# A nanobody against a DUF2200 domain-containing protein

The nanobody covers a surface of this DUF2200 domain-containing protein formed by the N-terminal segment, the helix that follows it, and helices and a loop from farther along the chain. Nonpolar side chains gather here among threonines and charged residues.

Target sequence: MHRIFTTSFASVYPHYVTKVEGKGRTKAELHEVIEWLTGFDEAALAAHLDAGTTFADFFAAATINPNAALITGSVCGVKVQEVEDPLMRQIRYLDKLVDELAKGRPMAKILRHP

Starting binder sequence: QVQLVESGGGLVQPGGSLRLSCVASGFTLSSDKLSQMGWFRQAPGKEREGLSLISLDRRGETSYSDSVKGRFTISRDNAKNTVYLQMNSLKPEDTAVYYCVAFLFRRGEFYEYWGQGTQVTVSS

Predicted starting complex, target first:
């Protein structure tokens, strides 16, 4: 799957920004969520945006936070813990965290910890 | 309500060809820059394998797995809201259930839709 899915992270990123800012959250908070999930620092995230990295390559380069497995519940009627495909699961993790930002959830609850 | 309906499967001899069709309803194939459609398959006792995707933007960029590159061709007909998979030089190892899939980007999120599957059997 990962090799054939060619949608870039950079093409979706403005939609994430619009979604969270439209609900009074900030781009800085969005970056904090992305960086928590992927292990990227700000420089690496910027490089992926500039390069137009595909979601497949973006997540392949990431070190997914092991606490991402604590992300449960639904986004758009799909329970993220039930997604079998690894790439789609990682995208769903991100979608879920962005949705939680947009819904006003405290950052301490969004960024999962045991 | 999004629906994907596959057709065109069947029995074919090695070296033969088949064309699969996937008719979409509940959305249009055109003007969706971030969405993709395509084909997966699952052989008995194996994991589902991605074969090909086509972008739903104006460019219609395609991608293929190494297992089918050069033998399979994905295409779309926006007027018929249909995506095709032309399968040439078929081998017994291509025997599987073939699924149409859509990864639709809506309201800042990806949605995943699957068809019912169509059987392709390649045997001498």
């Amino acid at each position: 799957m990962h090799r054939i899915f060619t949608t870039s992270f950079a093409s979706v990123y403005p939609h994430y920004v619009t979604k969270v800012e439209g609900k009074g959250r900030t781009k800085a908070e969005l970056h904090e969520v992305i960086e928590w999930l992927t292990g990227f620092d700000e420089a690496a995230l910027a490089a992926h945006l500039d390069a137009g990295t595909t979601f497949a390559d973006f997540f392949a380069a990431a070190t997914i936070n092991p606490n991402a497995a604590l992300i449960t519940g639904s986004v758009c009627g799909v329970k993220v813990q039930e997604v079998e495909d690894p790439l789609m699961r990682q995208i769903r993790y991100l979608d879920k965290l962005v949705d939680e930002l947009a819904k006003g959830r405290p950052m301490a609850k969004i960024l999962r910890h045991p | 309500q999004v629906q994907l309906v596959e057709s065109g499967g069947g029995l074919v001899q090695p070296g033969g060809s088949l064309r699969l069709s996937c008719v979409a309803s509940g959305f249009t194939l055109s003007s969706d820059k971030l969405s993709q459609m395509g084909w997966f398959r699952q052989a008995p006792g194996k994991e589902r394998e991605g074969l090909s995707l086509i972008s739903l933007d104006r460019r219609g960029e395609t991608s293929y797995s190494d297992s089918v590159k050069g033998r399979f061709t994905i295409s779309r007909d926006n007027a018929k809201n249909t995506v095709y998979l032309q399968m040439n030089s078929l081998k017994p190892e291509d025997t599987a259930v073939y699924y149409c899939v859509a990864f639709l980007f809506r309201r800042g999120e990806f949605y995943e839709y699957w068809g019912q599957g169509t059987q392709v059997t390649v045997s001498s």

Numbering is sequential along each chain and follows no antibody convention. All structures in this ranked series are predicted, and every change in binding is computed from them rather than measured. Each mutant is made from the current lead, initially the starting binder, and compared with it.

## Mutant 1: F103S

The likely effect of F103S, in CDR3, is much weaker predicted binding. The binder's Phe103 rests against Met1, Phe5 and Met88 of the target, a nonpolar group well suited to an aromatic ring. With serine, the complex cannot be modelled reliably. A small polar side chain presumably leaves this patch uncovered.

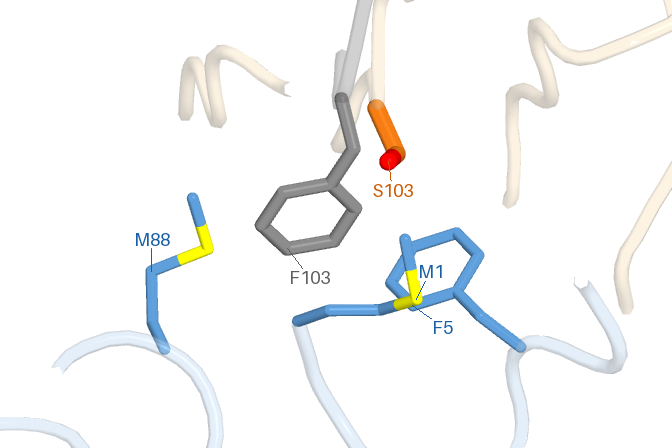
F103S beside target Met1, Phe5 and Met88, with the old side chain gray, the new one orange and the target's residues blue. Only one of the repeated predictions is pictured each time, with dashes for its possible hydrogen bonds; some don't hold up in repeat predictions, and the text doesn't count them.

## Mutant 2: L53K

In the modelled complex, the CDR2 mutation L53K reduces affinity. Leucine lies against target Ile4 and Phe5, whereas lysine keeps Ile4 and trades Phe5 for packing and a hydrogen bond with Thr6. Elsewhere, binder Gln36 and Ser63 lose hydrogen bonds to target Thr6 and the Ile4 backbone, and binder Leu34 leaves target Val12. The new polar contact apparently does not repay these losses.

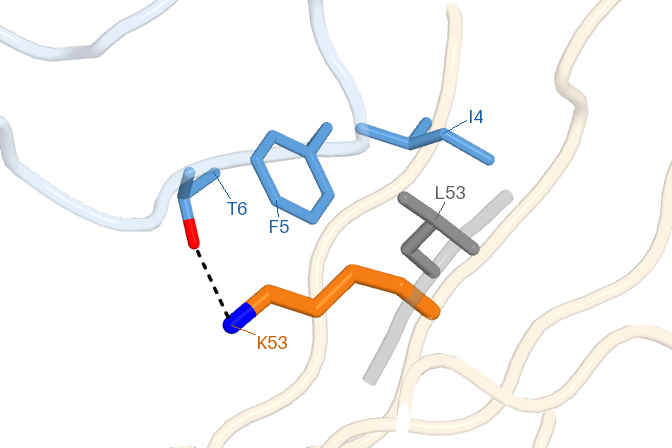
L53K with target Ile4, Phe5 and Thr6.

## Mutant 3: L34W

L34W, in CDR1, is predicted to make the binder far less sticky toward the target. Leucine sits on the target helix at Ser11, Val12 and His15, but the tryptophan mutant has no dependable placement. The rigid indole is probably too bulky for this spot.

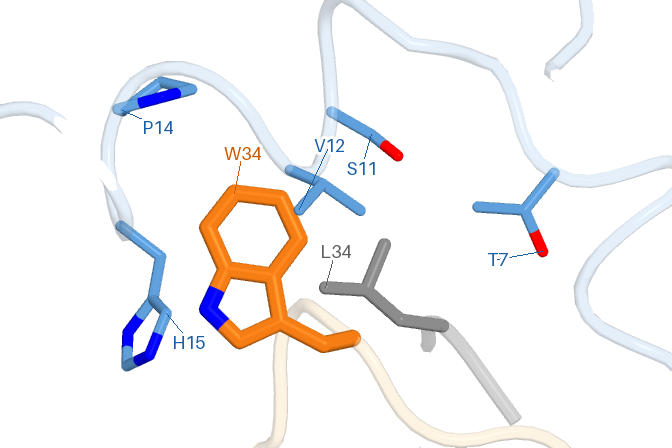
L34W with target Thr7, Ser11, Val12, Pro14 and His15.

## Mutant 4: Q36Y

The expected effect of Q36Y, also in CDR1, is that binding gets much weaker. The binder's glutamine forms a hydrogen bond to target Thr6. Tyrosine yields no trustworthy complex, perhaps because its large ring cannot place a polar group where the slender, flexible glutamine does.

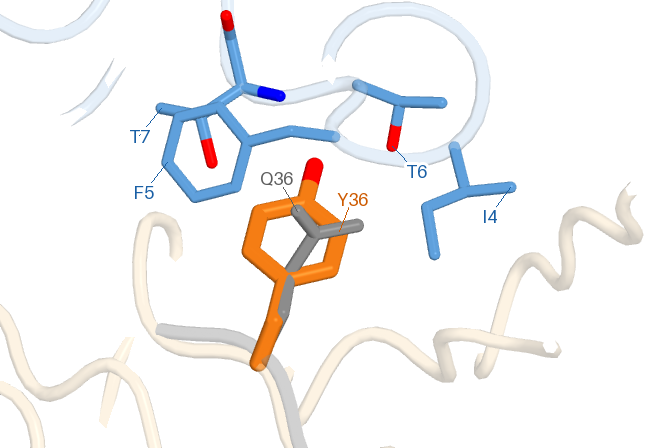
Q36Y laid onto the earlier design's pose, with target Ile4, Phe5, Thr6 and Thr7.

## Mutant 5: F110Y

The CDR3 mutation F110Y is computed to be a strongly affinity-reducing change. The binder's Phe110 nestles among target Phe5, Val12, Phe55 and Ile91, while its backbone hydrogen-bonds to target Arg92 and Asp95. Tyrosine adds only a hydroxyl, yet the binding geometry becomes uncertain. A plausible reason is the cost of stripping water from that hydroxyl to bury it in a nonpolar pocket.

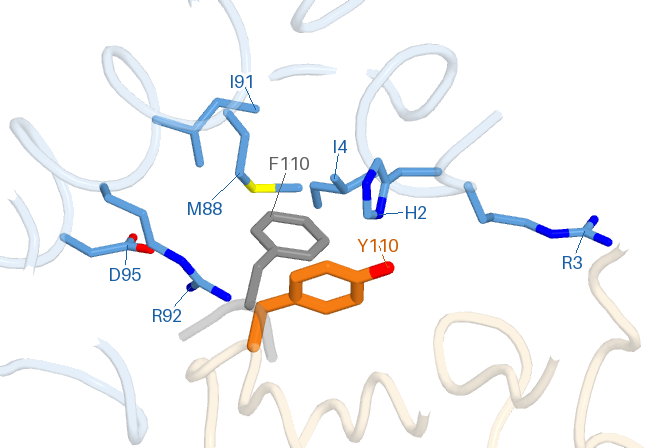
F110Y with target residues including Ile4, Met88, Ile91, Arg92 and Asp95.

## Mutant 6: Q36L and Y111D

Together, Q36L and Y111D are predicted to loosen the binder's hold greatly. Leucine cannot form the side-chain hydrogen bond that binder Gln36 makes with target Thr6, and aspartate replaces the CDR3 ring that leans on target Cys76 with a charge. No reliable arrangement emerges, and either mutation could be responsible. The starting binder remains the current lead.

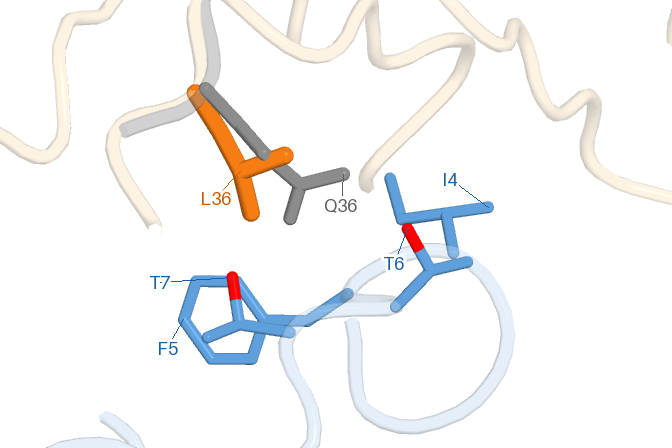
Q36L laid onto the earlier design's pose, with target Ile4, Phe5, Thr6 and Thr7.

## Mutant 7: F110W

With F110W, binding is expected to get stronger. Tryptophan keeps the contacts with target Phe5, Phe55 and Ile91 and the backbone hydrogen bond to Asp95. It adds packing against target Thr7 and Asp95, though the Val12 contact and Arg92 hydrogen bond drop away. Binder Phe105 also reaches target Tyr16.

Since a larger ring fits, size is unlikely to be the trouble with tyrosine. The indole seems to fill the pocket more fully without burying a hydroxyl. This mutant becomes the current lead.

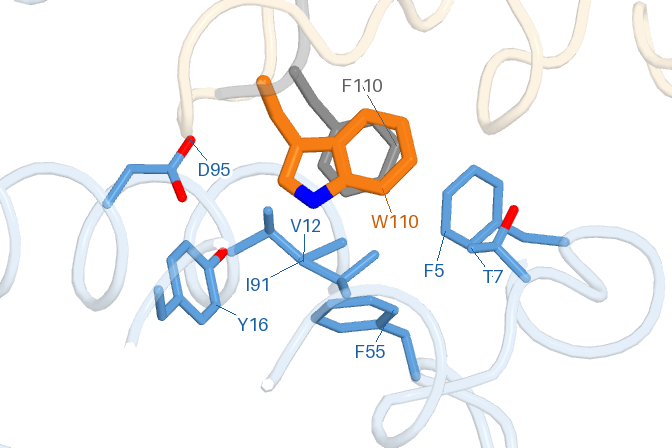
F110W with target Phe5, Thr7, Val12, Tyr16, Phe55, Ile91 and Asp95.

## Mutant 8: Y111W

In the modelled complex, Y111W is roughly affinity-neutral. Either ring lies against target Cys76, so the larger one finds no new partner. Binder Glu109 gains contact with target Asp95, while binder Gln36 loses contact with target Phe5. The current lead keeps its tyrosine.

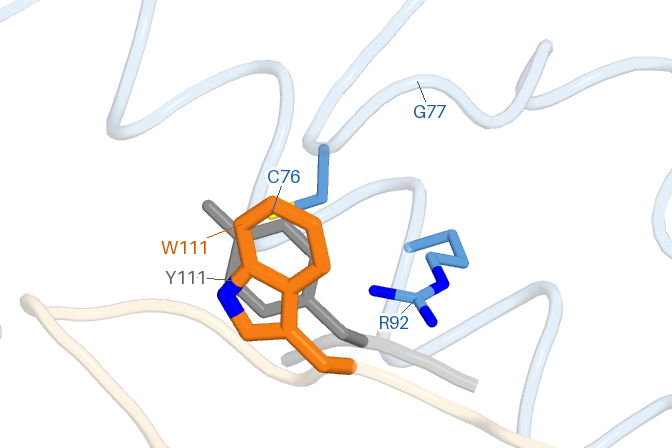
Y111W with target Cys76, Gly77 and Arg92.

## Mutant 9: Q36Y

Made in the lead that carries Trp110, Q36Y is predicted to render the binder much less sticky. Glutamine here touches target Phe5 and hydrogen-bonds to both the backbone and side chain of target Thr6. Tyrosine again leaves the complex without a credible geometry, suggesting that the change at binder position 110 cannot compensate for disturbing this polar fit.

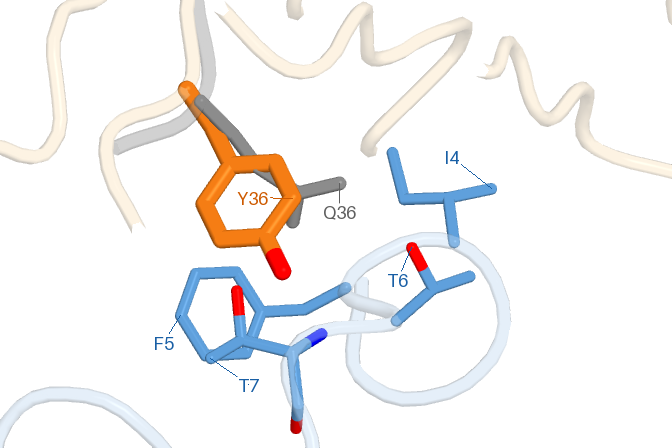
Q36Y superimposed on the earlier design's pose, beside target Ile4, Phe5, Thr6 and Thr7.

## Mutant 10: E109G and Y111W

The computed effect of pairing E109G with Y111W in CDR3 is stronger binding. Binder Glu109 forms a salt bridge with target Lys19 but also lies near the like charge of target Asp99. Glycine gives up both and only grazes target Cys76 and Asp95, while binder Trp111 maintains the packing on Cys76. Binder Arg107 gains a backbone hydrogen bond to target Lys19. In CDR1, Leu34 loses a backbone hydrogen bond to target Thr7, and Gln36 leaves target Phe5.

Because Y111W alone is about neutral in the same lead, the gain points to E109G, at least alongside Trp111. Relief of repulsion, or a more pliable loop, may outweigh the salt bridge. Both mutations are carried forward.

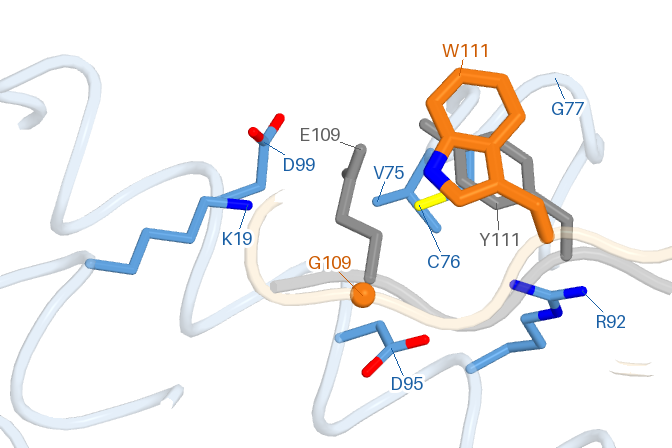
E109G and Y111W with target residues including Lys19, Cys76, Arg92, Asp95 and Asp99.

## Mutant 11: S35G

S35G, in CDR1, is predicted to enhance affinity. Serine has no persistent contact with the target, and glycine merely brushes target Thr7, so the benefit appears indirect. Binder Leu34 gains target Val12, and binder Gln36 gains packing on target Phe5 and a hydrogen bond to the Ile4 backbone. In exchange, Leu34 leaves target His15, and binder Arg107 loses its bond to target Lys19. Glycine may let its neighbours settle more closely against the target. The mutation joins the current lead.

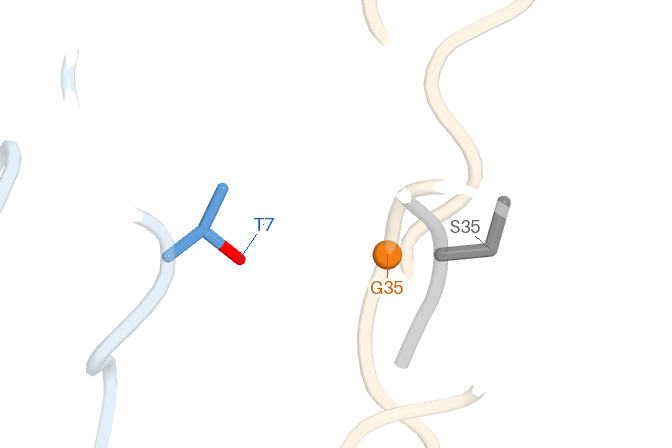
S35G with target Thr7.

## Mutant 12: G108V and W111R

G108V with W111R, both in CDR3, leaves the binder with a far weaker predicted grip. The backbone of binder Gly108 hydrogen-bonds to target Lys19, whereas valine only skims Lys19 and Asp95. Arginine loses the tryptophan's contact with target Cys76 and finds no lasting replacement. Binder Leu34 and Arg107 regain contacts, but Gln36 loses some of its hold on target Ile4, Thr6 and Thr7. A stiffer loop and a missing ring may both contribute, and their effects cannot be separated.

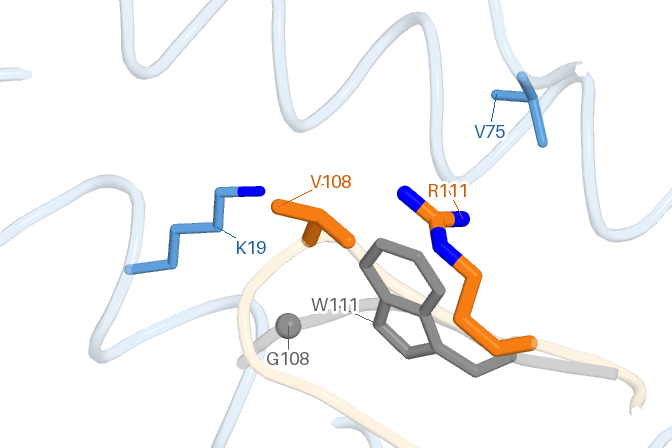
G108V and W111R, with the old binder laid onto the new pose, beside target Lys19 and Val75.

## Mutant 13: L53P

L53P is expected to weaken binding greatly. Proline retains the leucine's contact with target Ile4 but not with Phe5. Binder Ser63 loses its hydrogen bond to the target Ile4 backbone, and binder Leu34 and Gln36 lose packing on target Val12 and Thr6, despite other gains by binder Leu34 and Arg107. Proline is short, constrains the backbone and lacks an amide hydrogen, so it may distort CDR2 as well as covering less of the target.

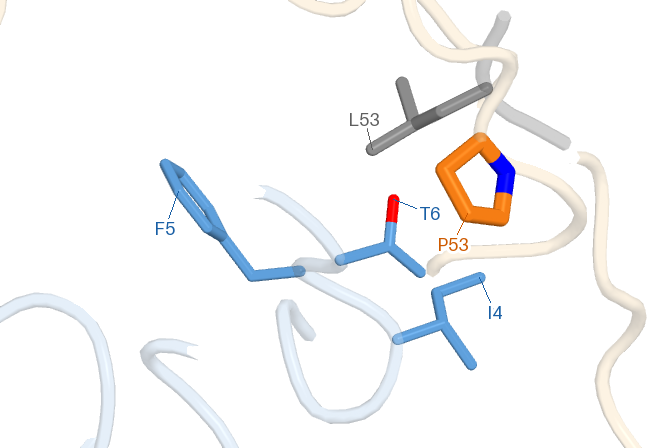
L53P with target Ile4, Phe5 and Thr6.

## Mutant 14: L34M and L53I

The combination of L34M and L53I sharply reduces computed affinity. Methionine keeps target Ser11 and Val12 and adds His15, while isoleucine holds target Ile4 but loses Phe5. Binder Gln36 and Ser63 both lose hydrogen bonds to the target Ile4 backbone, and Gln36 no longer lies against target Thr6. The losses resemble those with proline and cast suspicion on L53I, but neither mutation is tested alone.

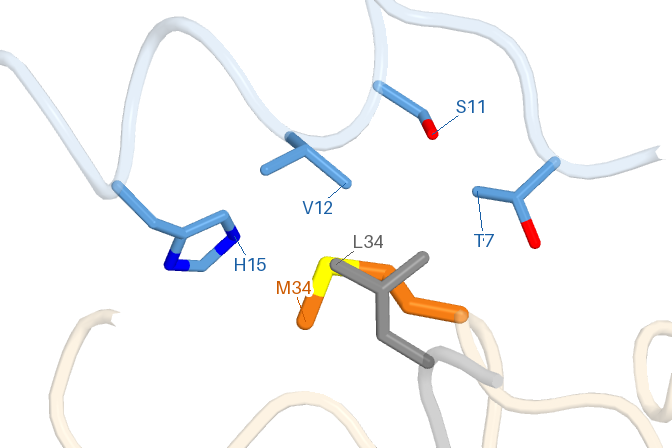
L34M with target Thr7, Ser11, Val12 and His15.

## Mutant 15: L53V and W111Q

L53V and W111Q together make the modelled binder much less sticky. Valine touches target Ile4 and Thr6 but misses Phe5, and glutamine still meets target Cys76, though without an aromatic face. Binder Gln36 loses its bond to the target Ile4 backbone and its packing on Thr6. Binder Phe40 leaves target Ile4, while binder Leu34 gains target His15. Valine's shorter reach is a possible cause, although W111Q may share the responsibility.

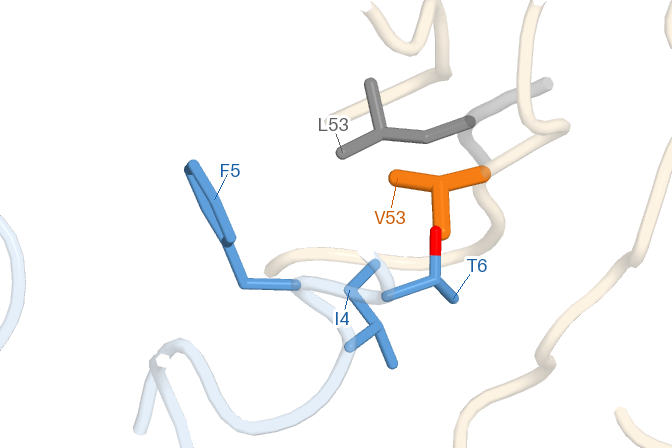
L53V with target Ile4, Phe5 and Thr6.

## Mutant 16: G35S and F105L

The predicted effect of G35S with F105L is much weaker binding. G35S replaces the glycine beside target Thr7, undoing a favorable mutation. F105L removes the CDR3 ring that spans target Val12, His15 and Tyr16, a surface that leucine probably covers less well. The mutant cannot be placed with confidence, so each mutation's share is unresolved, and the current lead stands.

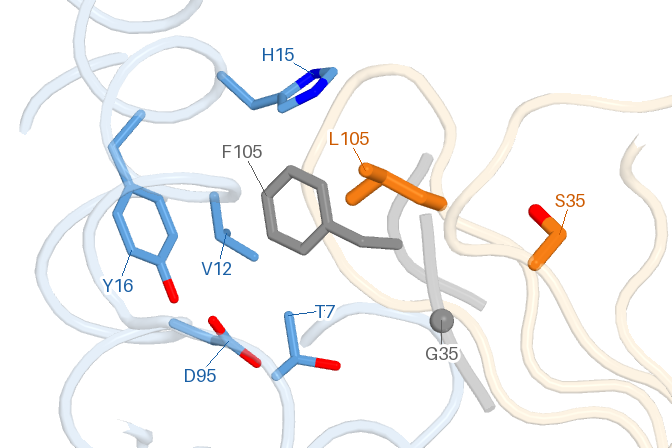
F105L and G35S with target Thr7, Val12, His15, Tyr16 and Asp95.

## The resulting design

The best design is mutant 11, which carries S35G, E109G, F110W and Y111W. Its interface is modelled with confidence, and its predicted binding is far better than that of the starting binder.

Final binder sequence: QVQLVESGGGLVQPGGSLRLSCVASGFTLSSDKLGQMGWFRQAPGKEREGLSLISLDRRGETSYSDSVKGRFTISRDNAKNTVYLQMNSLKPEDTAVYYCVAFLFRRGGWWEYWGQGTQVTVSS

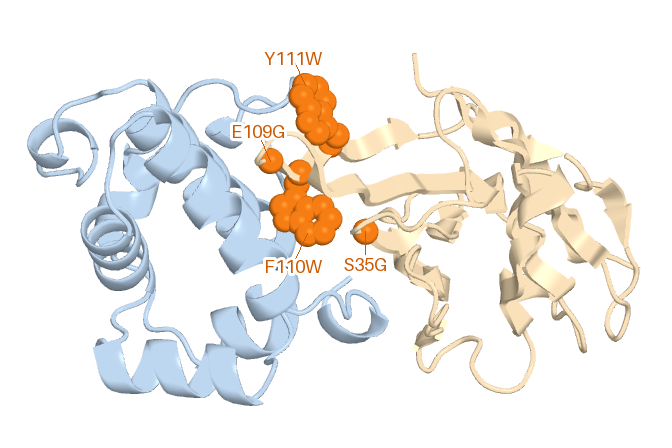
The whole final complex, with the target pale blue, the binder pale orange and the side chains changed by S35G, E109G, F110W and Y111W as orange spheres.

## What this target wants from a binder

The predictions favor nonpolar coverage centred on target Phe5. Binder position 110 does best with tryptophan, in the pocket that Phe5 shares with target Phe55 and Ile91. Binder Phe103 covers the side toward target Met1 and Met88. Binder position 53 favors leucine, the only residue tried there that contacts both Ile4 and Phe5 of the target. Binder Leu34 and Phe105 cover the helix around target Val12, and either tyrosine or tryptophan at binder position 111 serves against target Cys76. The case for needing rings at 105 and 111 rests only on paired mutations.

The favored polar contacts run from binder Gln36 and Ser63 to the target's N-terminal segment, especially its backbone. Binder Gly108 also hydrogen-bonds to target Lys19, and binder Glu112 forms an untested salt bridge with target Arg92. Glycine is favored at binder positions 35 and 109, probably for what it allows neighbouring residues to do and, at 109, for removing a negative charge near target Asp99.

In the binder, the predictions argue against tyrosine at 110, bulky rings at 34 or 36, a small polar residue at 103, and lysine or proline at 53. Even isoleucine and valine at 53 deserve caution, since each loses target Phe5 in a poorly ranked double mutant.